Interviewer: A binder here has to cover an oily patch bordered by charged side chains, and satisfy the backbone hydrogen bonds of an exposed strand edge. The target is a DUF2299 domain-containing protein from Pyrodictiaceae, possibly a single domain of it, and the starting design is a 65-residue minibinder.

Target: MSEKGKTWIKELRKVLDELGVSYEAEENIRVHVGEVVVQIGEFEEGEKGYYVTTSINLPSSDSTLQEFDYYMNSFKTALKLILGLTGELKYELDTSLPDYPVLHVTRKFDDAGKLIENLKNVLKKLVEEGLVRASEGSVVEG

Starting design: QNRFEFEMTEEEWEEFFEYARNAKERLERRLEESGDISEEPLARARRILHEAILGYLMERVEKSQ

Predicted structure:
Amino acid sequence: MSEKGKTWIKELRKVLDELGVSYEAEENIRVHVGEVVVQIGEFEEGEKGYYVTTSINLPSSDSTLQEFDYYMNSFKTALKLILGLTGELKYELDTSLPDYPVLHVTRKFDDAGKLIENLKNVLKKLVEEGLVRASEGSVVEG
Amino acid sequence: QNRFEFEMTEEEWEEFFEYARNAKERLERRLEESGDISEEPLARARRILHEAILGYLMERVEKSQ
């Protein structure tokens, strides 16, 4: 894809690299917060705007009590991340697989710069608090 | 229908997490007091906890309808 058509992706990657936060970049950017993935992307043609969405796995009917603690801690951290953002907020409880319920939380932004600045500030705090892990050997203070 | 919109404040999230923690702690105490580590009591505890968490959020969904 044209590199010039995705300037906000390059800008966001630079911020994530500076913070040392682990991510994958394809059509969108996926940031890992423990067992939870936070996706950042742009809406499709005909609609302007950007989203930050997290899909949080709720404890399944097969989860052990030890797995419960880990899931709930990841849940709290991912929720703290997305609630720290300012875009329009939406919650959805997804019971498509009844034994594996998922909570979807979405923030919508009109402006990529605002999204990136907001996300940078929230992630920086979470890294400082030890709630989000910085990548090994990639910690570069900005 | 299998995707449900709902609303939740930060205070309500704190109440949810407290509820979940309490539910888990009660189940842990029962298992410890019984001393029974067989699969059936553990599987039942997992199902009870799962149903408690899901039920809590489904109640919020219903109130948001």
């Amino acid at each position: 894809m044209s590199e010039k058509g995705k300037t906000w992706i390059k800008e966001l990657r630079k911020v994530l690299d500076e913070l040392g936060v682990s991510y994958e970049a394809e059509e969108n950017i996926r940031v890992h917060v423990g067992e939870v993935v936070v996706q950042i992307g742009e809406f499709e043609e005909g609609e302007k705007g950007y989203y930050v969405t997290t899909s949080i796995n709720l404890p399944s009917s097969d989860s052990t009590l030890q797995e419960f603690d880990y899931y709930m801690n990841s849940f709290k951290t991912a929720l703290k991340l997305i609630l720290g953002l300012t875009g329009e907020l939406k919650y959805e409880l997804d019971t498509s697989l009844p034994d594996y319920p998922v909570l979807h939380v979405t923030r919508k932004f009109d402006d990529a710069g605002k999204l990136i600045e907001n996300l940078k500030n929230v992630l920086k705090k979470l890294v400082e608090e030890g709630l989000v892990r910085a990548s090994e050997g990639s910690v570069v203070e900005g | 229908q299998n995707r449900f919109e709902f609303e939740m404040t930060e205070e309500e999230w704190e109440e949810f997490f407290e509820y979940a923690r309490n539910a888990k702690e009660r189940l842990e105490r029962r298992l410890e007091e019984s001393g029974d580590i067989s699969e059936e009591p553990l599987a039942r505890a997992r199902r009870i906890l799962h149903e408690a968490i899901l039920g809590y959020l489904m109640e919020r969904v219903e109130k948001s309808q």

How do they fit together?

Designer: Every structure and outcome here is a computed prediction, and real binding may differ. The binder's short strand pairs with the target's strand around Tyr91 and Leu93. Its first helix lies against the target helix bearing Phe68, Met72 and Phe75, and its second reaches the target loops around Pro59 and Pro101.

Interviewer: With that as the working design, what does R3N/A20L/L54F/V61F do to the binder?

Designer: Predicted binding is sharply reduced, and no reliable pose emerges. Binder Arg3 originally forms salt bridges with target Glu92 and Asp94, which neutral asparagine cannot do. The other replacements add bulk at the interface, so either charge loss or crowding could be responsible.

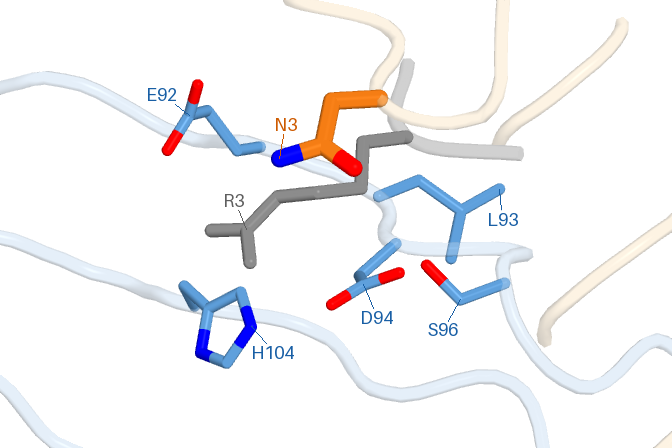
R3N near target Glu92, Asp94 and His104, with the old side chain gray, the new one orange and target residues blue. Dashes in these pictures mark polar contacts in a single prediction; the text counts only contacts that most of the models share.

Interviewer: How about F4V/F6S/L54S/M58F?

Designer: It ranks far lower, again without a trustworthy placement. In the working design, binder Phe4 and Phe6 make backbone hydrogen bonds to the target strand, and the Phe6 ring nestles among target Tyr91, Leu93 and Leu103. Serine would leave that greasy space empty, a plausible cause, though this mutant doesn't isolate it.

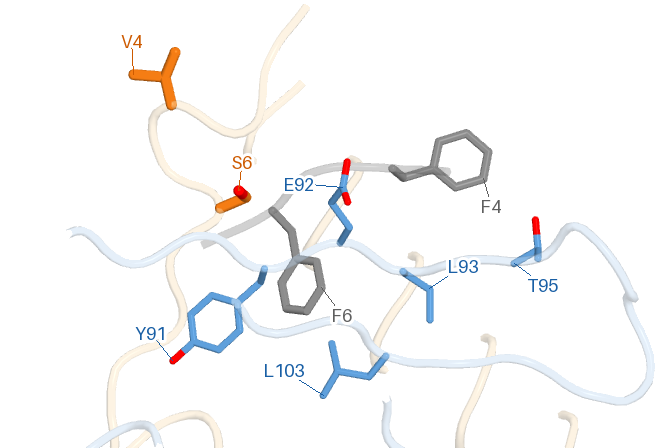
F6S and F4V, overlaid on the earlier pose, beside target Tyr91, Leu93, Thr95 and Leu103.

Interviewer: And E5L/A20Y/R46F/R47M?

Designer: This is a poorer predicted binder, despite some attractive contacts. Binder Leu5 removes a like-charge pairing with target Glu92. Tyr20 reaches target Phe68 and Met72 and hydrogen-bonds to Asp69, while Phe46 extends to target Leu65 and Phe68. Met47 finds no lasting partner. However, binder Phe16 loses target Phe75 and binder Phe17 loses Met72, so the additions may disturb the existing helix packing.

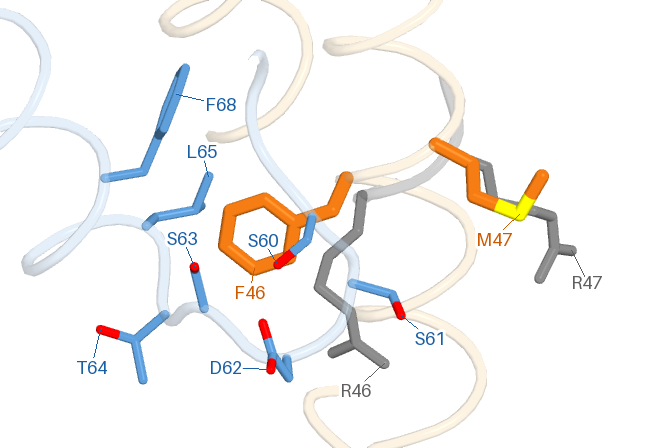
R46F and R47M beside target Ser61, Ser63, Thr64, Leu65 and Phe68.

Interviewer: What happens with F4M/E5F/F16W/L54F?

Designer: It underperforms in silico. Binder Phe54 reaches target Leu58, Leu93 and Thr95 as well as the original Pro101, and Trp16 adds target Leu58. Met4 preserves the strand pairing, while Phe5 gives up target Lys90. Binder Asn2 and His50 also lose contacts, but nothing clearly explains the drop.

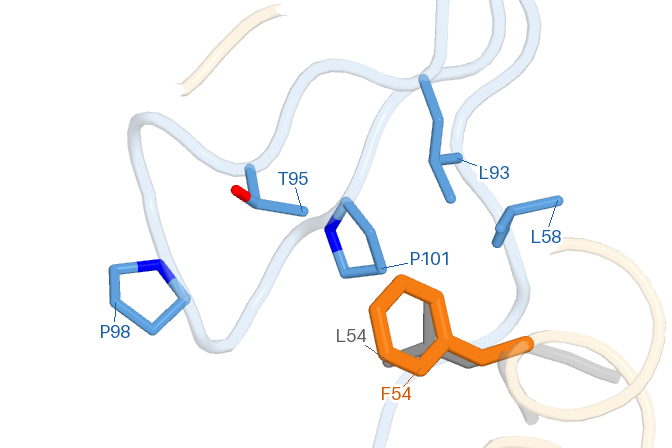
L54F among target Leu58, Leu93, Thr95 and Pro101.

Interviewer: What about R3F/M8V?

Designer: The calculation disfavors it. Binder Val8 touches target Tyr91 as methionine does. Phe3 still rests against target Asp94 and His104, but the salt bridges to Glu92 and Asp94 vanish. I infer that this acidic spot prefers a positive charge.

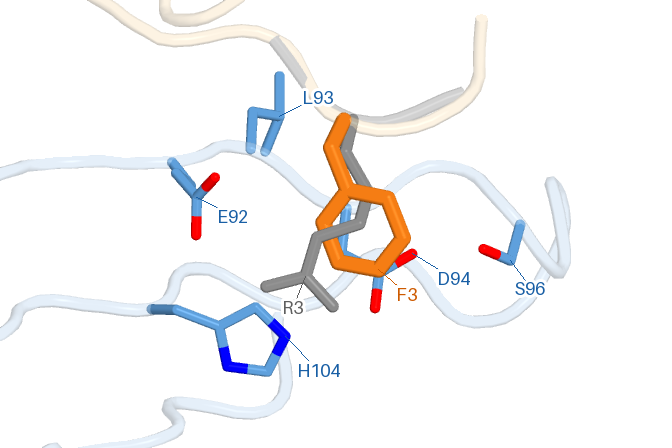
R3F beside target Glu92, Asp94 and His104.

Interviewer: How does E5W/H50K fare?

Designer: Predicted binding is essentially unchanged, so the working design stays. Binder His50 hydrogen-bonds to the backbone of target Pro59 and Ser61, whereas Lys50 bonds to the backbone of target Asp99. One donor may be standing in for another. Binder Trp5 lies along target Lys90, Tyr91 and Glu92, with no net gain for the pair.

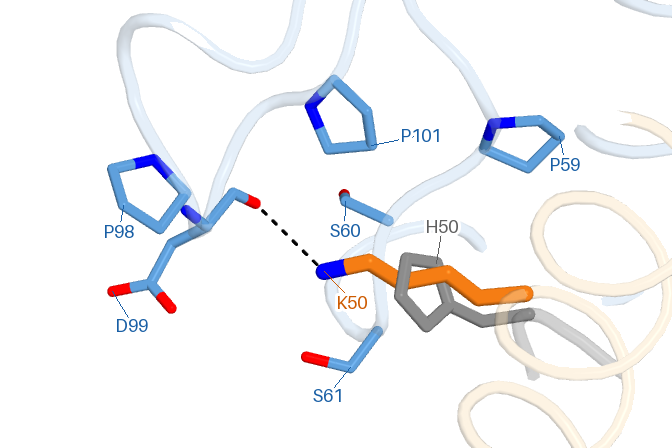
H50K between target Pro59, Ser60, Ser61 and Asp99.

Interviewer: And E10W/F17I/H50I/L57W?

Designer: That one is a much poorer predicted binder. Binder Trp10 gains a broad contact around target Leu79 and Leu83, but Ile17 loses the hold phenylalanine has on target Phe75 and Leu79. Ile50 cannot donate side-chain hydrogen bonds to the target loop, and Trp57 trades target Leu58 for Leu103. Those losses probably outweigh the new surface.

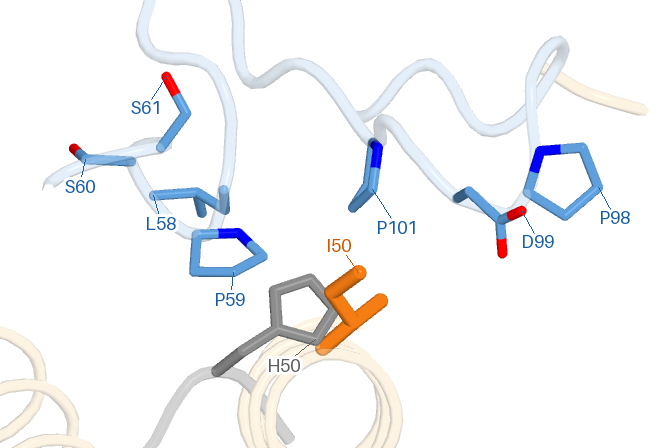
H50I near target Pro59, Ser61, Asp99 and Pro101.

Interviewer: What does E7D/A20L give?

Designer: It ranks lower. Binder position 7 only grazes target Tyr91 with either acid. Leu20 settles against target Phe68, which alanine hardly reaches, but neighboring binder Phe16 loses target Met72 and Phe75. The branched leucine may be nudging that ring aside.

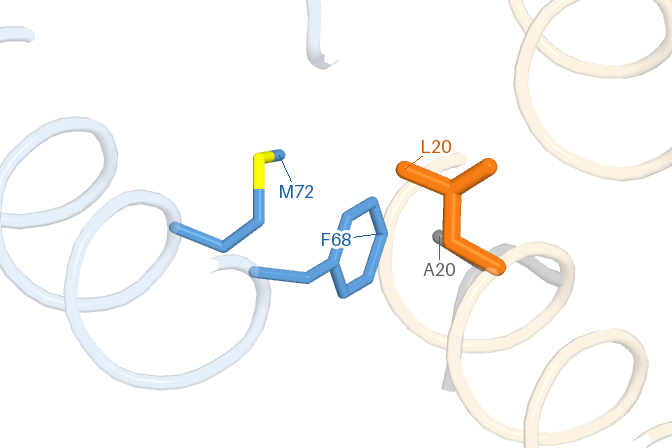
A20L facing target Phe68 and Met72.

Interviewer: How about F4T/F16V?

Designer: Predicted binding falls steeply. Binder Thr4 keeps the backbone bond to target Leu93 but loses the contact with Thr95. Val16 seems too short to reach target Met72 and Phe75, leaving them without that aromatic cover. Binder His50 also loses its hydrogen bond to target Pro59.

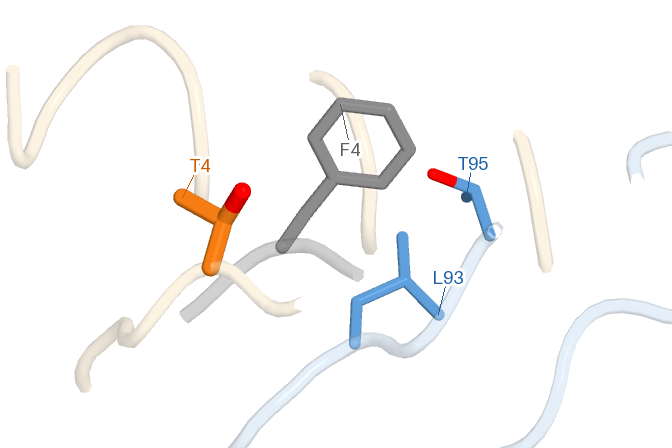
F4T beside target Leu93 and Thr95.

Interviewer: And F4I/F6H/E28P/L31Q?

Designer: It is strongly disfavored, and the complex has no dependable pose. Binder His6 puts a polar ring where phenylalanine meets target Leu93 and Leu103. Pro28 removes a charge repulsion with target Asp69, but proline tends to break helices. Either could be the cause, and Ile4 and Gln31 can't be excluded.

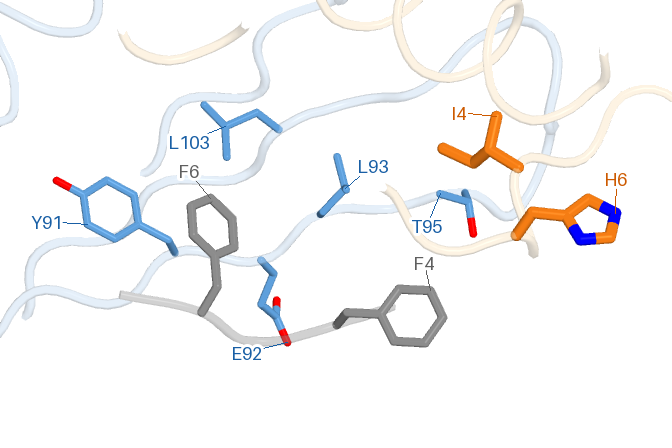
F6H and F4I, superimposed on the earlier pose, near target Tyr91, Leu93, Thr95 and Leu103.

Interviewer: What comes of F4Y/A20M/L27V/I53S?

Designer: It outperforms the starting design in silico and becomes the working design. Binder Met20 lies against both target Phe68 and Met72, and Phe16 keeps its contacts. A flexible, unbranched chain may fit here more easily than leucine or tyrosine. Ser53 gives up isoleucine's contact with Phe68, perhaps making room. Tyr4 behaves like phenylalanine, and Val27 just brushes target Leu65. Binder Arg46 also gains a hydrogen bond to the backbone of target Ser61. The credit belongs to the set.

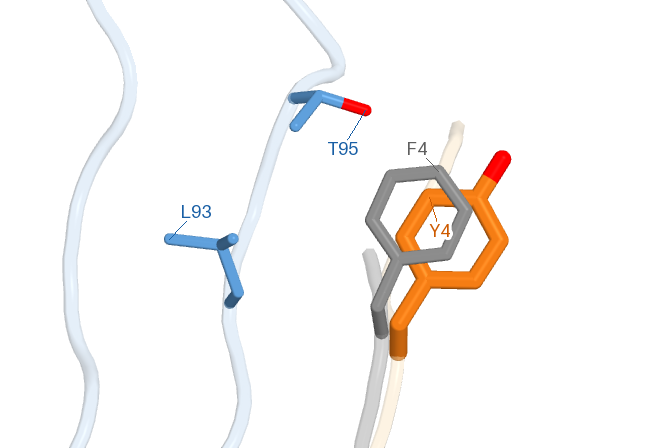
F4Y alongside target Leu93 and Thr95.

Interviewer: From there, what does F16R/F17Y do?

Designer: It ranks far below the working design. Binder Arg16 makes no stable contact, abandoning target Met72 and Phe75, an oily surface presumably ill suited to a charge. Tyr17 keeps most of phenylalanine's partners but loses target Leu79, and binder Trp13 loses its hydrogen bond to target Tyr91.

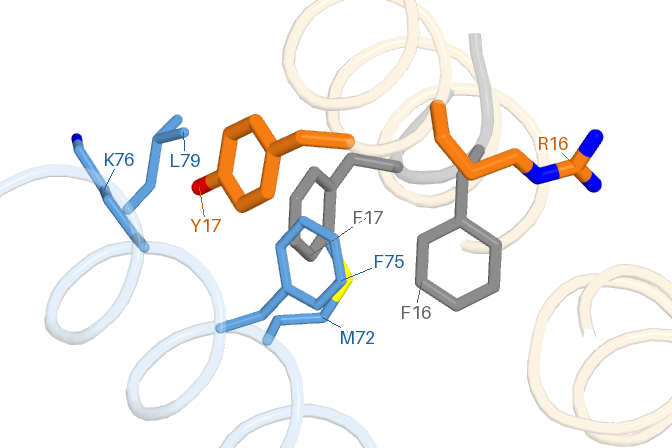
F17Y and F16R facing target Met72, Phe75, Lys76 and Leu79.

Interviewer: And E5S/F17Y/A45M/L57T?

Designer: Predicted binding is greatly reduced. Binder Tyr17 misses both target Phe75 and Leu79, suggesting that its hydroxyl sits badly on this hydrophobic surface. The shorter Thr57 keeps target Leu93 but loses Leu58, so it may share the blame. Ser5 only skims the target strand, and Met45, like alanine, doesn't engage the target.

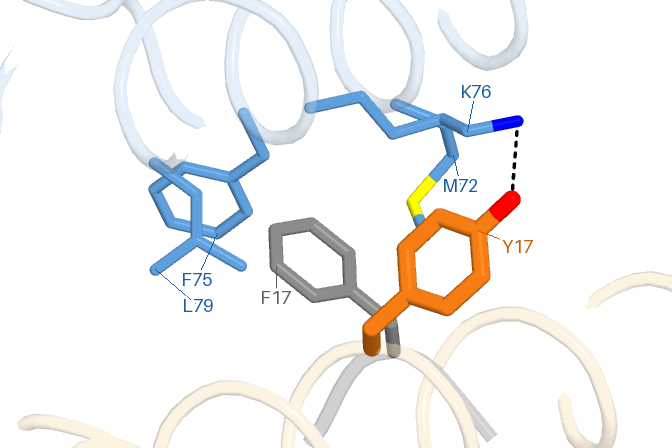
F17Y near target Met72, Phe75, Lys76 and Leu79.

Interviewer: How does Y4A/R46T compare?

Designer: It ranks about level and isn't carried forward. Binder Ala4 loses target Thr95 yet keeps the backbone bond to Leu93, which suggests that the ring there is dispensable. Thr46 hydrogen-bonds to the backbone of target Ser63, in place of arginine's bond to Ser61, so the loop still has a polar partner.

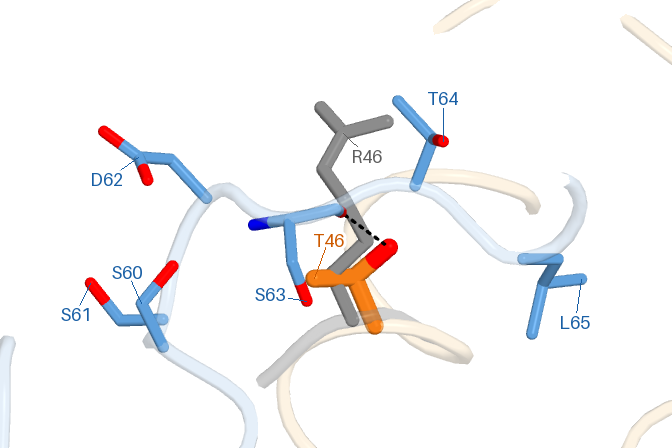
R46T beside target Ser61, Asp62 and Ser63.

Interviewer: What about F16Y/Y19L?

Designer: This is a better predicted binder, and it becomes the working design. Binder Tyr16 keeps an aromatic ring on target Met72 and Phe75, while position 19 has no consistent target contact before or after. Binder Leu54 shifts from target Leu58 to Leu93. The contacts don't explain the gain, which could involve the binder's own packing.

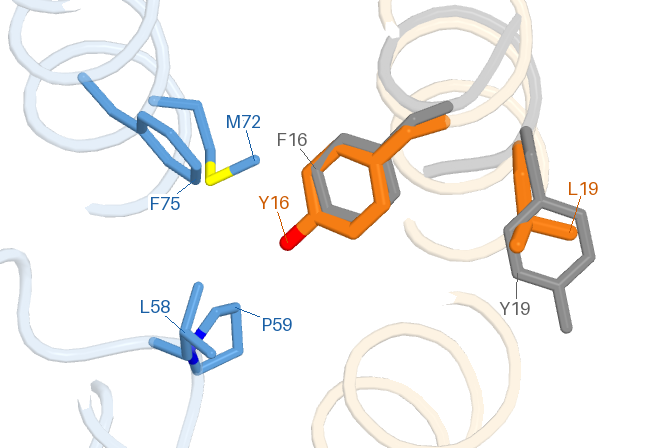
F16Y and Y19L with target Leu58, Pro59, Met72 and Phe75.

Interviewer: And Y4W/W13M?

Designer: It underperforms in silico, so both replacements are dropped. Binder Trp4 keeps the strand pairing. Met13 still touches target Leu79 and Tyr91, but loses tryptophan's reach to Phe75 and Leu103 and its hydrogen bond to Tyr91. The broad indole, with its NH donor, seems better suited to spanning the target's helix and strands.

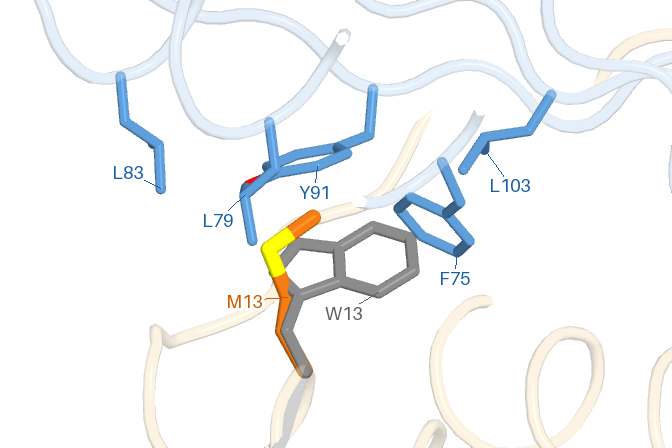
W13M among target Phe75, Leu79, Tyr91 and Leu103.

Interviewer: Which design comes out best overall?

Designer: The one carrying F4Y/A20M/L27V/I53S plus F16Y/Y19L. It ranks higher than the start, and its interface is predicted with confidence.

Final design: QNRYEFEMTEEEWEEYFELMRNAKERVERRLEESGDISEEPLARARRILHEASLGYLMERVEKSQ

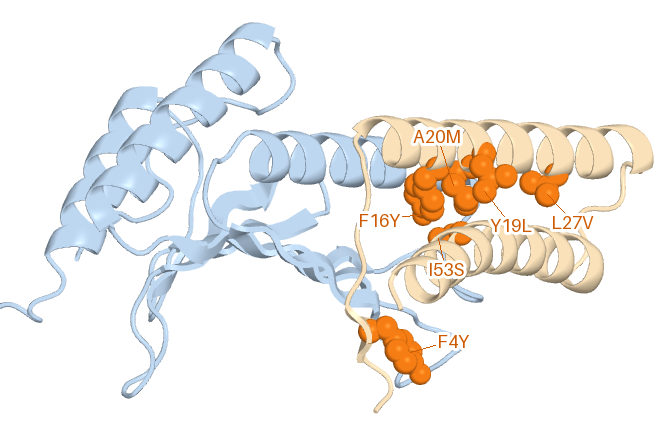
The final complex, with the target pale blue, the binder pale orange and side chains that differ from the start as orange spheres.

Interviewer: So what does this target want from a binder?

Designer: The predictions favor a strand whose backbone pairs with target Tyr91 and Leu93, with binder Arg3 meeting the target's acids and Phe6 filling the hydrophobic space alongside. Across the target helix they favor binder Trp13, phenylalanine or tyrosine at 16, Phe17 and a flexible Met20, with Lys24 pairing with target Asp69. On the binder's second helix, they favor hydrogen-bond donors at 46 and 50 for the target loops, and leucines at 54 and 57 against target Leu93.

Since the replacements come in groups, each preference is an inference. The calculation disfavors mutants that remove the charge at binder position 3, put a polar residue at 6, put a small or charged one at 16, or replace Trp13, Phe17 or Leu57. It gives no reward for bulk alone, especially where a larger side chain coincides with neighbors losing their hold on the target.